A binder for this site on the DUF7768 domain-containing protein of [Ochrobactrum] quorumnocens faces three kinds of chemistry at once: acidic side chains along a helix, a strand whose backbone offers hydrogen bonds, and nonpolar groups on the strand and nearby loops. The binder here is a nanobody, and each design is compared with the template, the best sequence up to that point. All structures and effects on binding are computed estimates, and none has been checked by experiment.

Target: MDGYTILQERCNDNEQPLVIIETPYSGDVEANTAYARVGLLDSLRRGEAPIVSHLLHTQVLDNMRPDERSLGIKAGLAWYQAATKCVVYTDRGISGGTERGIDRAEQHGVAIECRWLEKNAWLAGENSEQH

Starting nanobody: QVQLQESGGGLVQPGGSLRLSCAASGLIDLILVMGWFRQAPGKEREFVAMIRWRKGGTDYADSVKGRFTISRDNGKNTVYLQMDSLKPEDTAVYYCAASSTYVPGQRRVEEYDSWGQGTQVTVSS

Predicted starting complex, target first:
């Protein structure tokens, strides 16, 4: 029995839970994106394997085009087939996109957890003007 | 955090009806589930009913199914428990509960993270 090696092997043997992060995107896109990045970091620091679909899909899809927006939404929701947990960050309210995510998580029997970030953490990111 | 305030308890004869209310305040965007539990003297707190906050899906303990109805008022952040055909066995302190997590089933006390102070329901002939 090797207690010291167990800690390293436990990290390698235990996969981080796959989580889908729900945060708003539409509206104030710059502020919502900054908020989503803080939520993503919070999830990573908890030892989770997070995906924030809009941080990824909007790099290649134009959310202003209805067909591309629909494609991104459908692709994002498909991750609930594999997700362990849905994590909702609620500081900026619950958007229609977030509600679709919650609905899909429930359909797949995926647990859902709501989180509130400390106001100073995301206000600092929001107030850090980007000029 | 979420604060919960129950009302509507009282004394009623067997076969009677009562309606309990629970008003939620505070960080209500955290609420995914609300429910009712009850605790009779000398017994552990037991599940009565729950409602999914956004879509309204419900679940009931077998002992109350068909007699009790849980519902919500979206405009007032309030959940109700309509209790019909009351029996002496329904005598208990009824607790409102809420959770910022959703898990399938959601019938266990430890799955709820906010609680009211309780309201007494007494069914006596």
């Amino acid at each position: 029995m090797d207690g010291y090696t167990i800690l390293q092997e436990r990290c390698n043997d235990n996969e981080q839970p796959l989580v889908i992060i729900e945060t708003p995107y539409s509206g104030d896109v710059e502020a919502n994106t900054a908020y989503a990045r803080v939520g993503l970091l919070d999830s990573l620091r908890r030892g989770e394997a997070p995906i924030v679909s809009h941080l990824l899909h909007t790099q290649v899809l134009d959310n202003m085009r209805p067909d591309e927006r629909s494609l991104g939404i459908k692709a994002g929701l498909a991750w609930y087939q594999a997700a362990t947990k849905c994590v909702v960050y609620t500081d900026r309210g619950i958007s229609g996109g977030t509600e679709r995510g919650i609905d899909r998580a429930e359909q797949h029997g995926v647990a859902i957890e709501c989180r509130w970030l400390e106001k100073n953490a995301w206000l600092a990111g929001e107030n850090s003007e980007q000029h | 955090q979420v604060q919960l305030q129950e009302s509507g308890g009282g004394l009623v004869q067997p076969g009677g009806s009562l309606r309990l209310s629970c008003a939620a305040s505070g960080l209500i965007d955290l609420i995914l589930v609300m429910g009712w539990f009850r605790q009779a003297p000398g017994k552990e707190r037991e599940f009565v009913a729950m409602i999914r906050w956004r879509k309204g899906g419900t679940d009931y303990a077998d002992s109350v199914k068909g007699r009790f109805t849980i519902s919500r008022d979206n405009g007032k952040n309030t959940v109700y428990l309509q209790m019909d055909s009351l029996k002496p066995e329904d005598t208990a302190v009824y607790y409102c509960a809420a959770s910022s997590t959703y898990v399938p089933g959601q019938r266990r006390v430890e799955e709820y993270d906010s609680w009211g102070q309780g309201t007494q329901v007494t069914v006596s002939s």

Numbering runs sequentially along each chain, without an antibody scheme. In CDR1 of the starting model, L27 rests on target W116, L30 on target T90, C114 and R115, and L32 on target I112 and C114. In CDR2, R52, R54 and K55 form salt bridges with target E106, E99 and D103, respectively. CDR3 follows the strand, with S100 and Y102 making backbone hydrogen bonds to target C114 and I112.

The first design, L30M, is strongly favored by the calculation and becomes the template. Methionine keeps the leucine's contacts with target T90, C114 and R115 and also reaches W116, while binder D29 now settles against target I94. The longer, unbranched side chain probably follows this surface more closely, and its sulfur is a good partner for an aromatic ring.

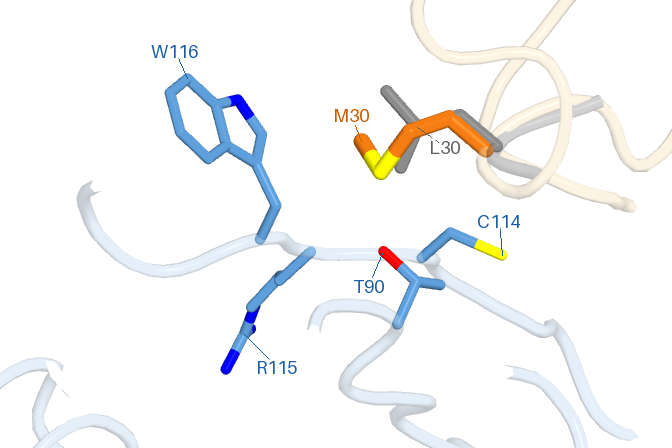
L30M beside target T90, C114, R115 and W116, with the old side chain in gray, the new one in orange and target residues in blue. In every panel, a dashed line is a polar contact in that particular model; the description keeps to bonds found in a majority of the models.

S100G/P104H is strongly disfavored. In the template, S100 bonds to the backbone of target C114 and P104 lies against target G109, but the variant cannot be placed reliably on the target. Adding a glycine and removing a proline could both loosen CDR3, although their effects cannot be separated here.

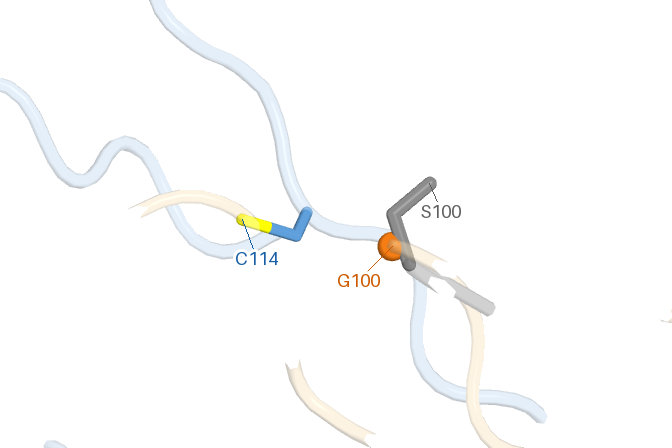
The S100G substitution next to target C114.

The calculation favors Y102W/V103T, and both substitutions are carried forward. Tryptophan preserves the tyrosine's packing against target E106 and I112, along with the backbone bond to I112, and adds contact with G109. Binder residue 103 only grazes target A111, as either valine or threonine. A larger ring spanning helix and strand is a plausible explanation, but neither substitution is tried alone.

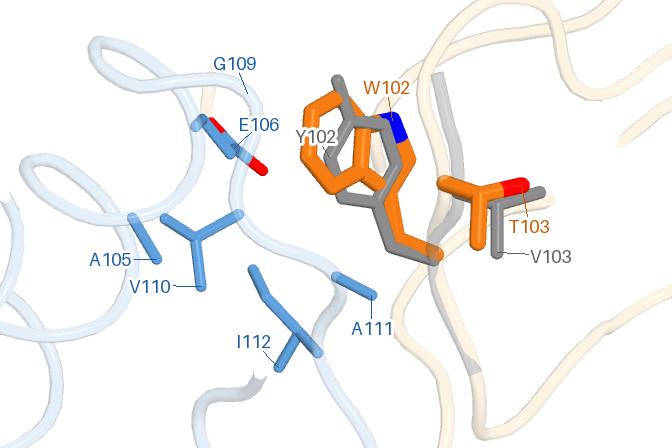
Y102W/V103T with target A105, E106 and G109 through I112.

With M30A/T101P, the design is strongly disfavored. No dependable bound structure emerges to show what happens to the contacts of M30 with its four target neighbors, or of T101 with target E113. Alanine lacks methionine's reach, and proline may distort the backbone between the two binder residues that bond to the strand. Either could account for the loss.

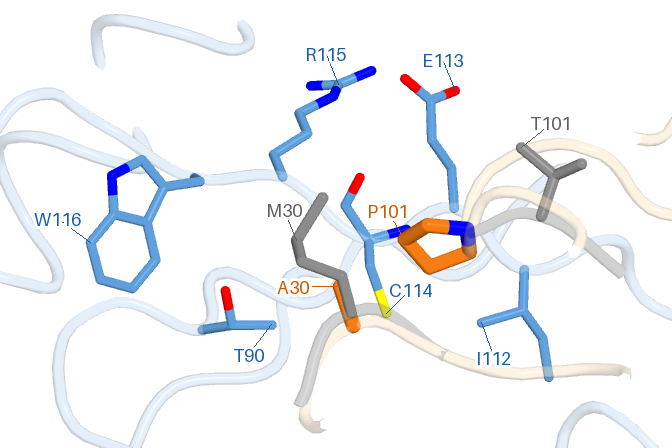
M30A/T101P laid onto the earlier design's pose, with target T90 and I112 through W116.

R52N on its own is disfavored. Arginine both packs against target E106 and pairs with its charge, whereas asparagine offers only a hydrogen bond. Binder K55 picks up a salt bridge to E106, but this apparently does not make up for a shorter, neutral side chain at position 52.

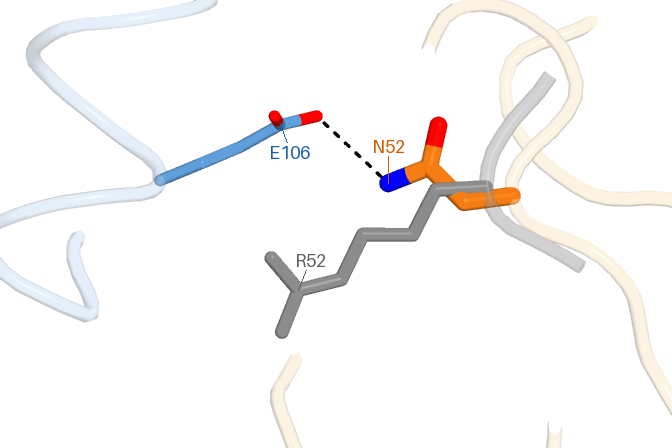
R52N alongside target E106.

R54K/K55I is strongly disfavored by the calculation. The template's R54 touches target I94 and pairs with E99, while its K55 pairs with target D103; the variant has no well-defined position on the target. Lysine keeps the charge at 54 but lacks arginine's broad guanidinium group, and isoleucine removes the charge at 55. Both may suit the acidic helix less well.

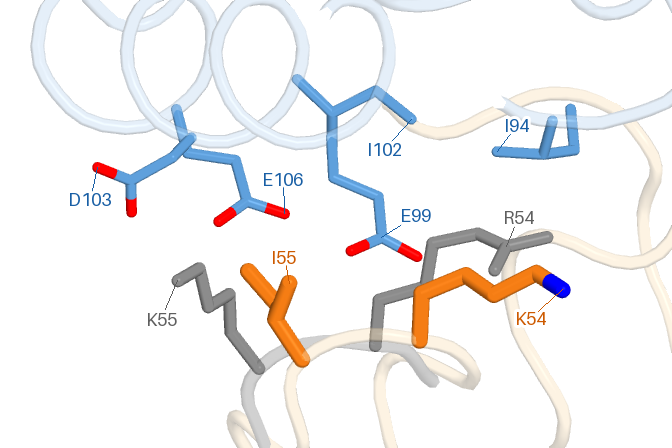
R54K/K55I among target I94, E99, I102, D103 and E106.

The calculation strongly disfavors K55R/W102N, and the modeled complex is too uncertain to read contacts from. Arginine could in principle retain the salt bridge to target D103, whereas asparagine can hardly cover target E106, G109 and I112 as tryptophan does. Chemistry makes the lost ring a reasonable suspect, though this pair does not clear K55R.

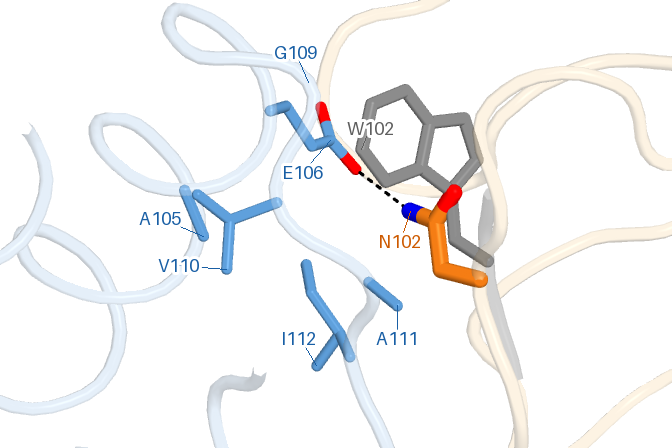
W102N with target A105, E106 and G109 through I112.

D29A/S100N comes out disfavored. Where aspartate rests against target I94, alanine makes only glancing contact with T90, I94 and C114. Asparagine at binder position 100 keeps the backbone bond to target C114, as is possible for a bond that uses no side-chain atoms. The cost may come from thinner packing at 29 or from fitting a larger residue at 100.

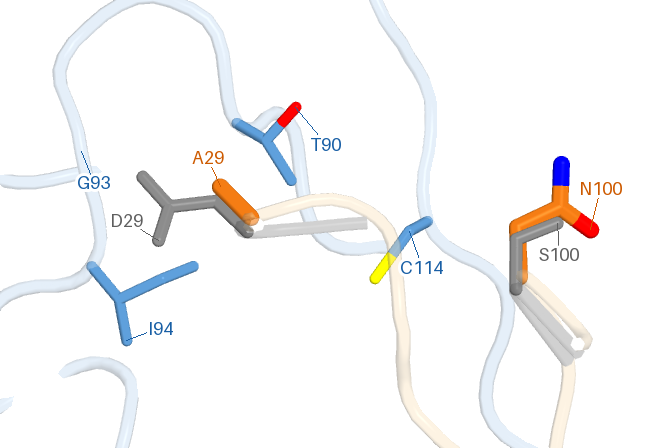
D29A/S100N near target T90, G93, I94 and C114.

For L27F/R52T the calculation is essentially neutral, so the template stays. Phenylalanine lies against target W116 as leucine does. Threonine gives up the salt bridge and scarcely reaches target E106, while binder R54 gains contact with target I102. That contact or the new ring may offset the loss. The salt bridge from R52 thus appears dispensable in at least one setting.

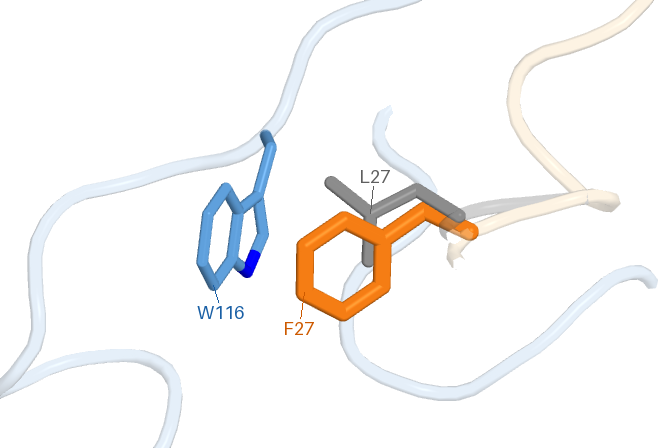
L27F next to target W116.

D29Y/K55Q is strongly disfavored. Tyrosine keeps the contact with target I94 and adds T90. Glutamine replaces the salt bridge to target D103 with hydrogen bonds to D103 and E106, and also leans on E106. These contacts do not readily explain so large a drop. Losing the positive charge beside an acidic helix may matter, as may the bulk of tyrosine, but added contacts clearly do not guarantee better predicted binding.

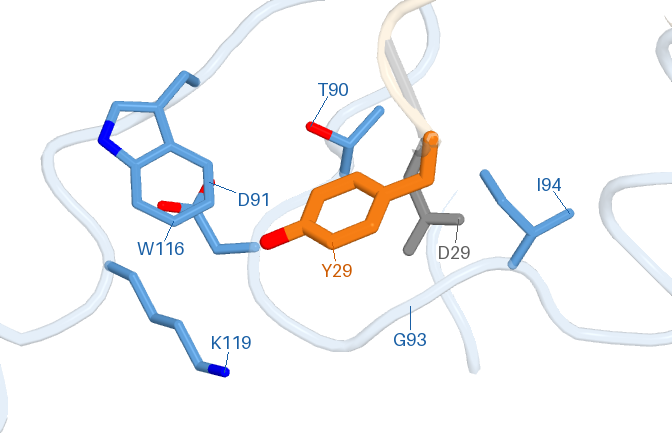
D29Y with target T90, D91, G93, I94, W116 and K119.

P104R/Y112F is favored by the calculation and becomes the template. Proline's contact with target G109 gives way to hydrogen bonds from arginine to the backbone of target E106 and Q107. These lie near the helix's C-terminal end, where exposed carbonyl oxygens generally suit a positively charged donor. Binder residue 112 makes no lasting target contact before or after, so the visible change is at 104, although an indirect contribution from Y112F remains possible.

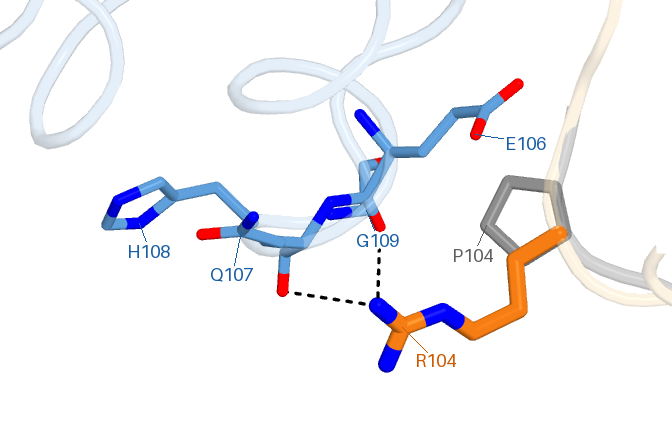
P104R beside target E106, Q107, H108 and G109.

The reversion M30L is disfavored. Leucine touches target C114, R115 and, this time, W116, but loses T90. Binder D29 also leaves target I94 and binder R104 loses its bond to target Q107, while binder K55 gains contact with target E106. Reaching W116 therefore cannot be methionine's whole advantage. Across both comparisons, it seems to help by spanning T90 and W116 together while letting D29 sit against I94.

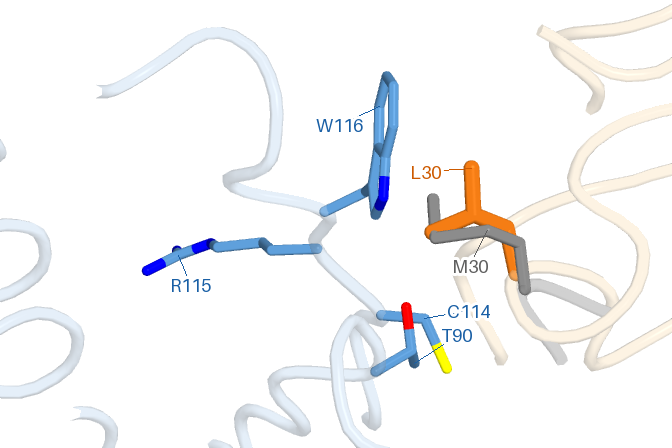
M30L with target T90, C114, R115 and W116.

L32R/R52L is strongly disfavored, with no trustworthy bound arrangement. The first substitution puts a charge where leucine meets the nonpolar target residues I112 and C114, and the second puts a hydrocarbon where arginine pairs with target E106. Each looks chemically mismatched, though their shares of the loss are unknown.

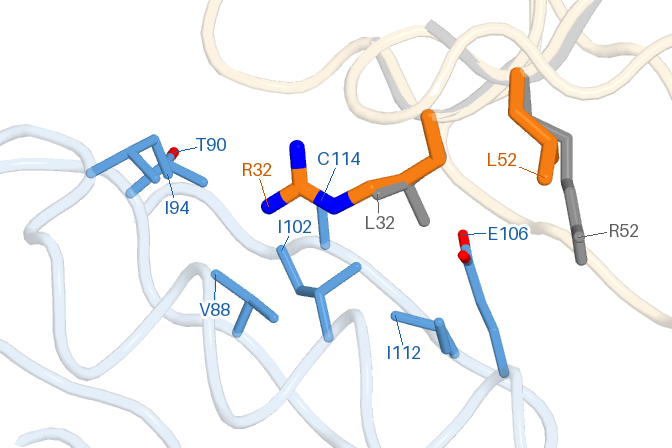
L32R/R52L laid onto the earlier design's pose, with target residues including I94, I102, E106, I112 and C114.

D29I/R104Q is neither clearly favored nor disfavored, and is not carried forward. Isoleucine extends the contact at target I94 to T90 and G93. Glutamine loses arginine's bonds to the helix end and only brushes target G109, and binder T103 loses its packing against target A111. A gain in CDR1 may be balancing a loss in CDR3, or both effects may be small.

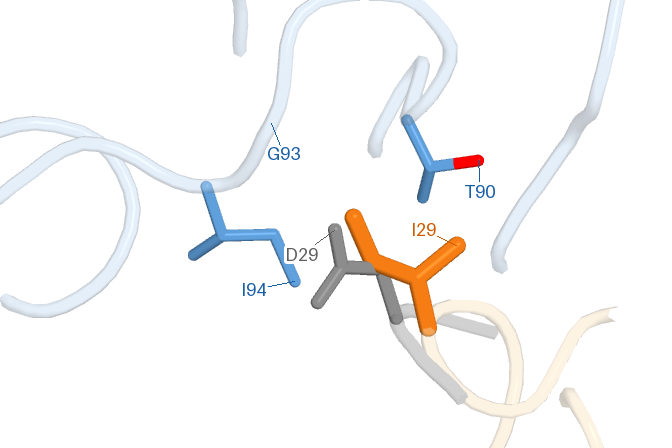
D29I near target T90, G93 and I94.

The calculation disfavors D29E/R52T. Glutamate leaves target I94 and only skims T90 and C114, while threonine loses the salt bridge to target E106 and makes no consistent contact. Binder W102 also loses its packing against target E106, G109 and I112, suggesting a disturbance that spreads across the interface. Since R52T is tolerated alongside L27F, the result may reflect D29E or the absence of a compensating substitution.

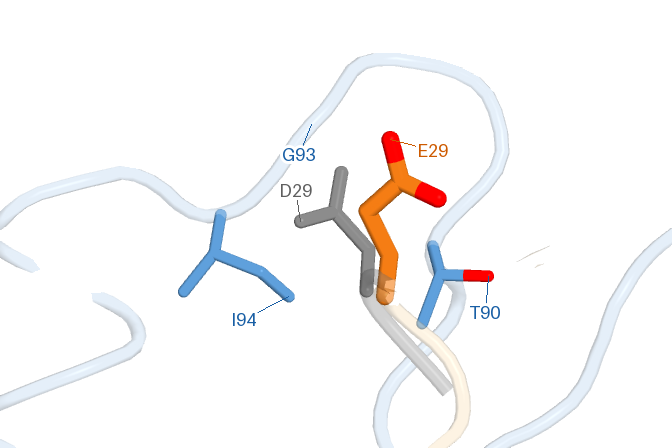
D29E near target T90, G93 and I94.

The best design overall carries L30M/Y102W/V103T/P104R/Y112F. It is strongly favored over the starting nanobody, and its interface is predicted with confidence.

Final nanobody: QVQLQESGGGLVQPGGSLRLSCAASGLIDMILVMGWFRQAPGKEREFVAMIRWRKGGTDYADSVKGRFTISRDNGKNTVYLQMDSLKPEDTAVYYCAASSTWTRGQRRVEEFDSWGQGTQVTVSS

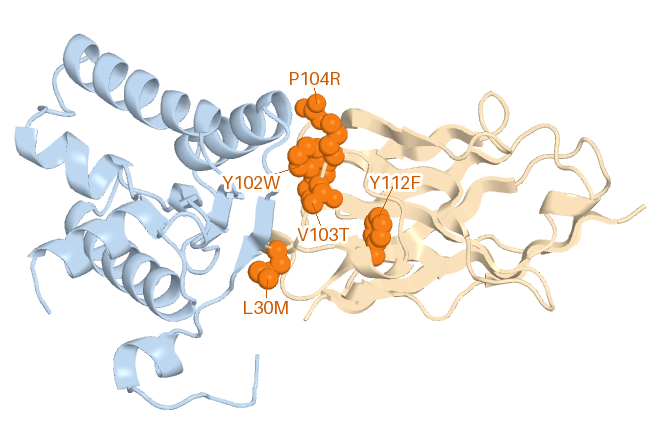
The whole final complex, with the target in pale blue, the binder in pale orange and side chains that differ from the start as orange spheres.

Against this target, the predictions favor nonpolar packing from CDR1. The clearest preference is for methionine over leucine at binder position 30, spanning target T90, C114, R115 and W116. It is flanked by L32 against the strand and a hydrophobic residue at 27 against target W116. In CDR2 they favor positive side chains facing the acidic helix, with R52 at target E106 and K55 at target D103. Binder R54 stays against target I94, although its salt bridge to E99 is absent from the final model. In CDR3 they favor backbone pairing from positions 100 and 102, a large aromatic residue at 102 and an arginine at 104 that reaches the helix end, with both side-chain preferences inferred from paired substitutions.

The same predictions argue against shrinking binder residues 30 or 102, placing a charge at 32, neutralizing 55, or introducing glycine at 100 or proline at 101. These warnings also come from paired substitutions, so they mark likely risks without fixing the cost of any single change.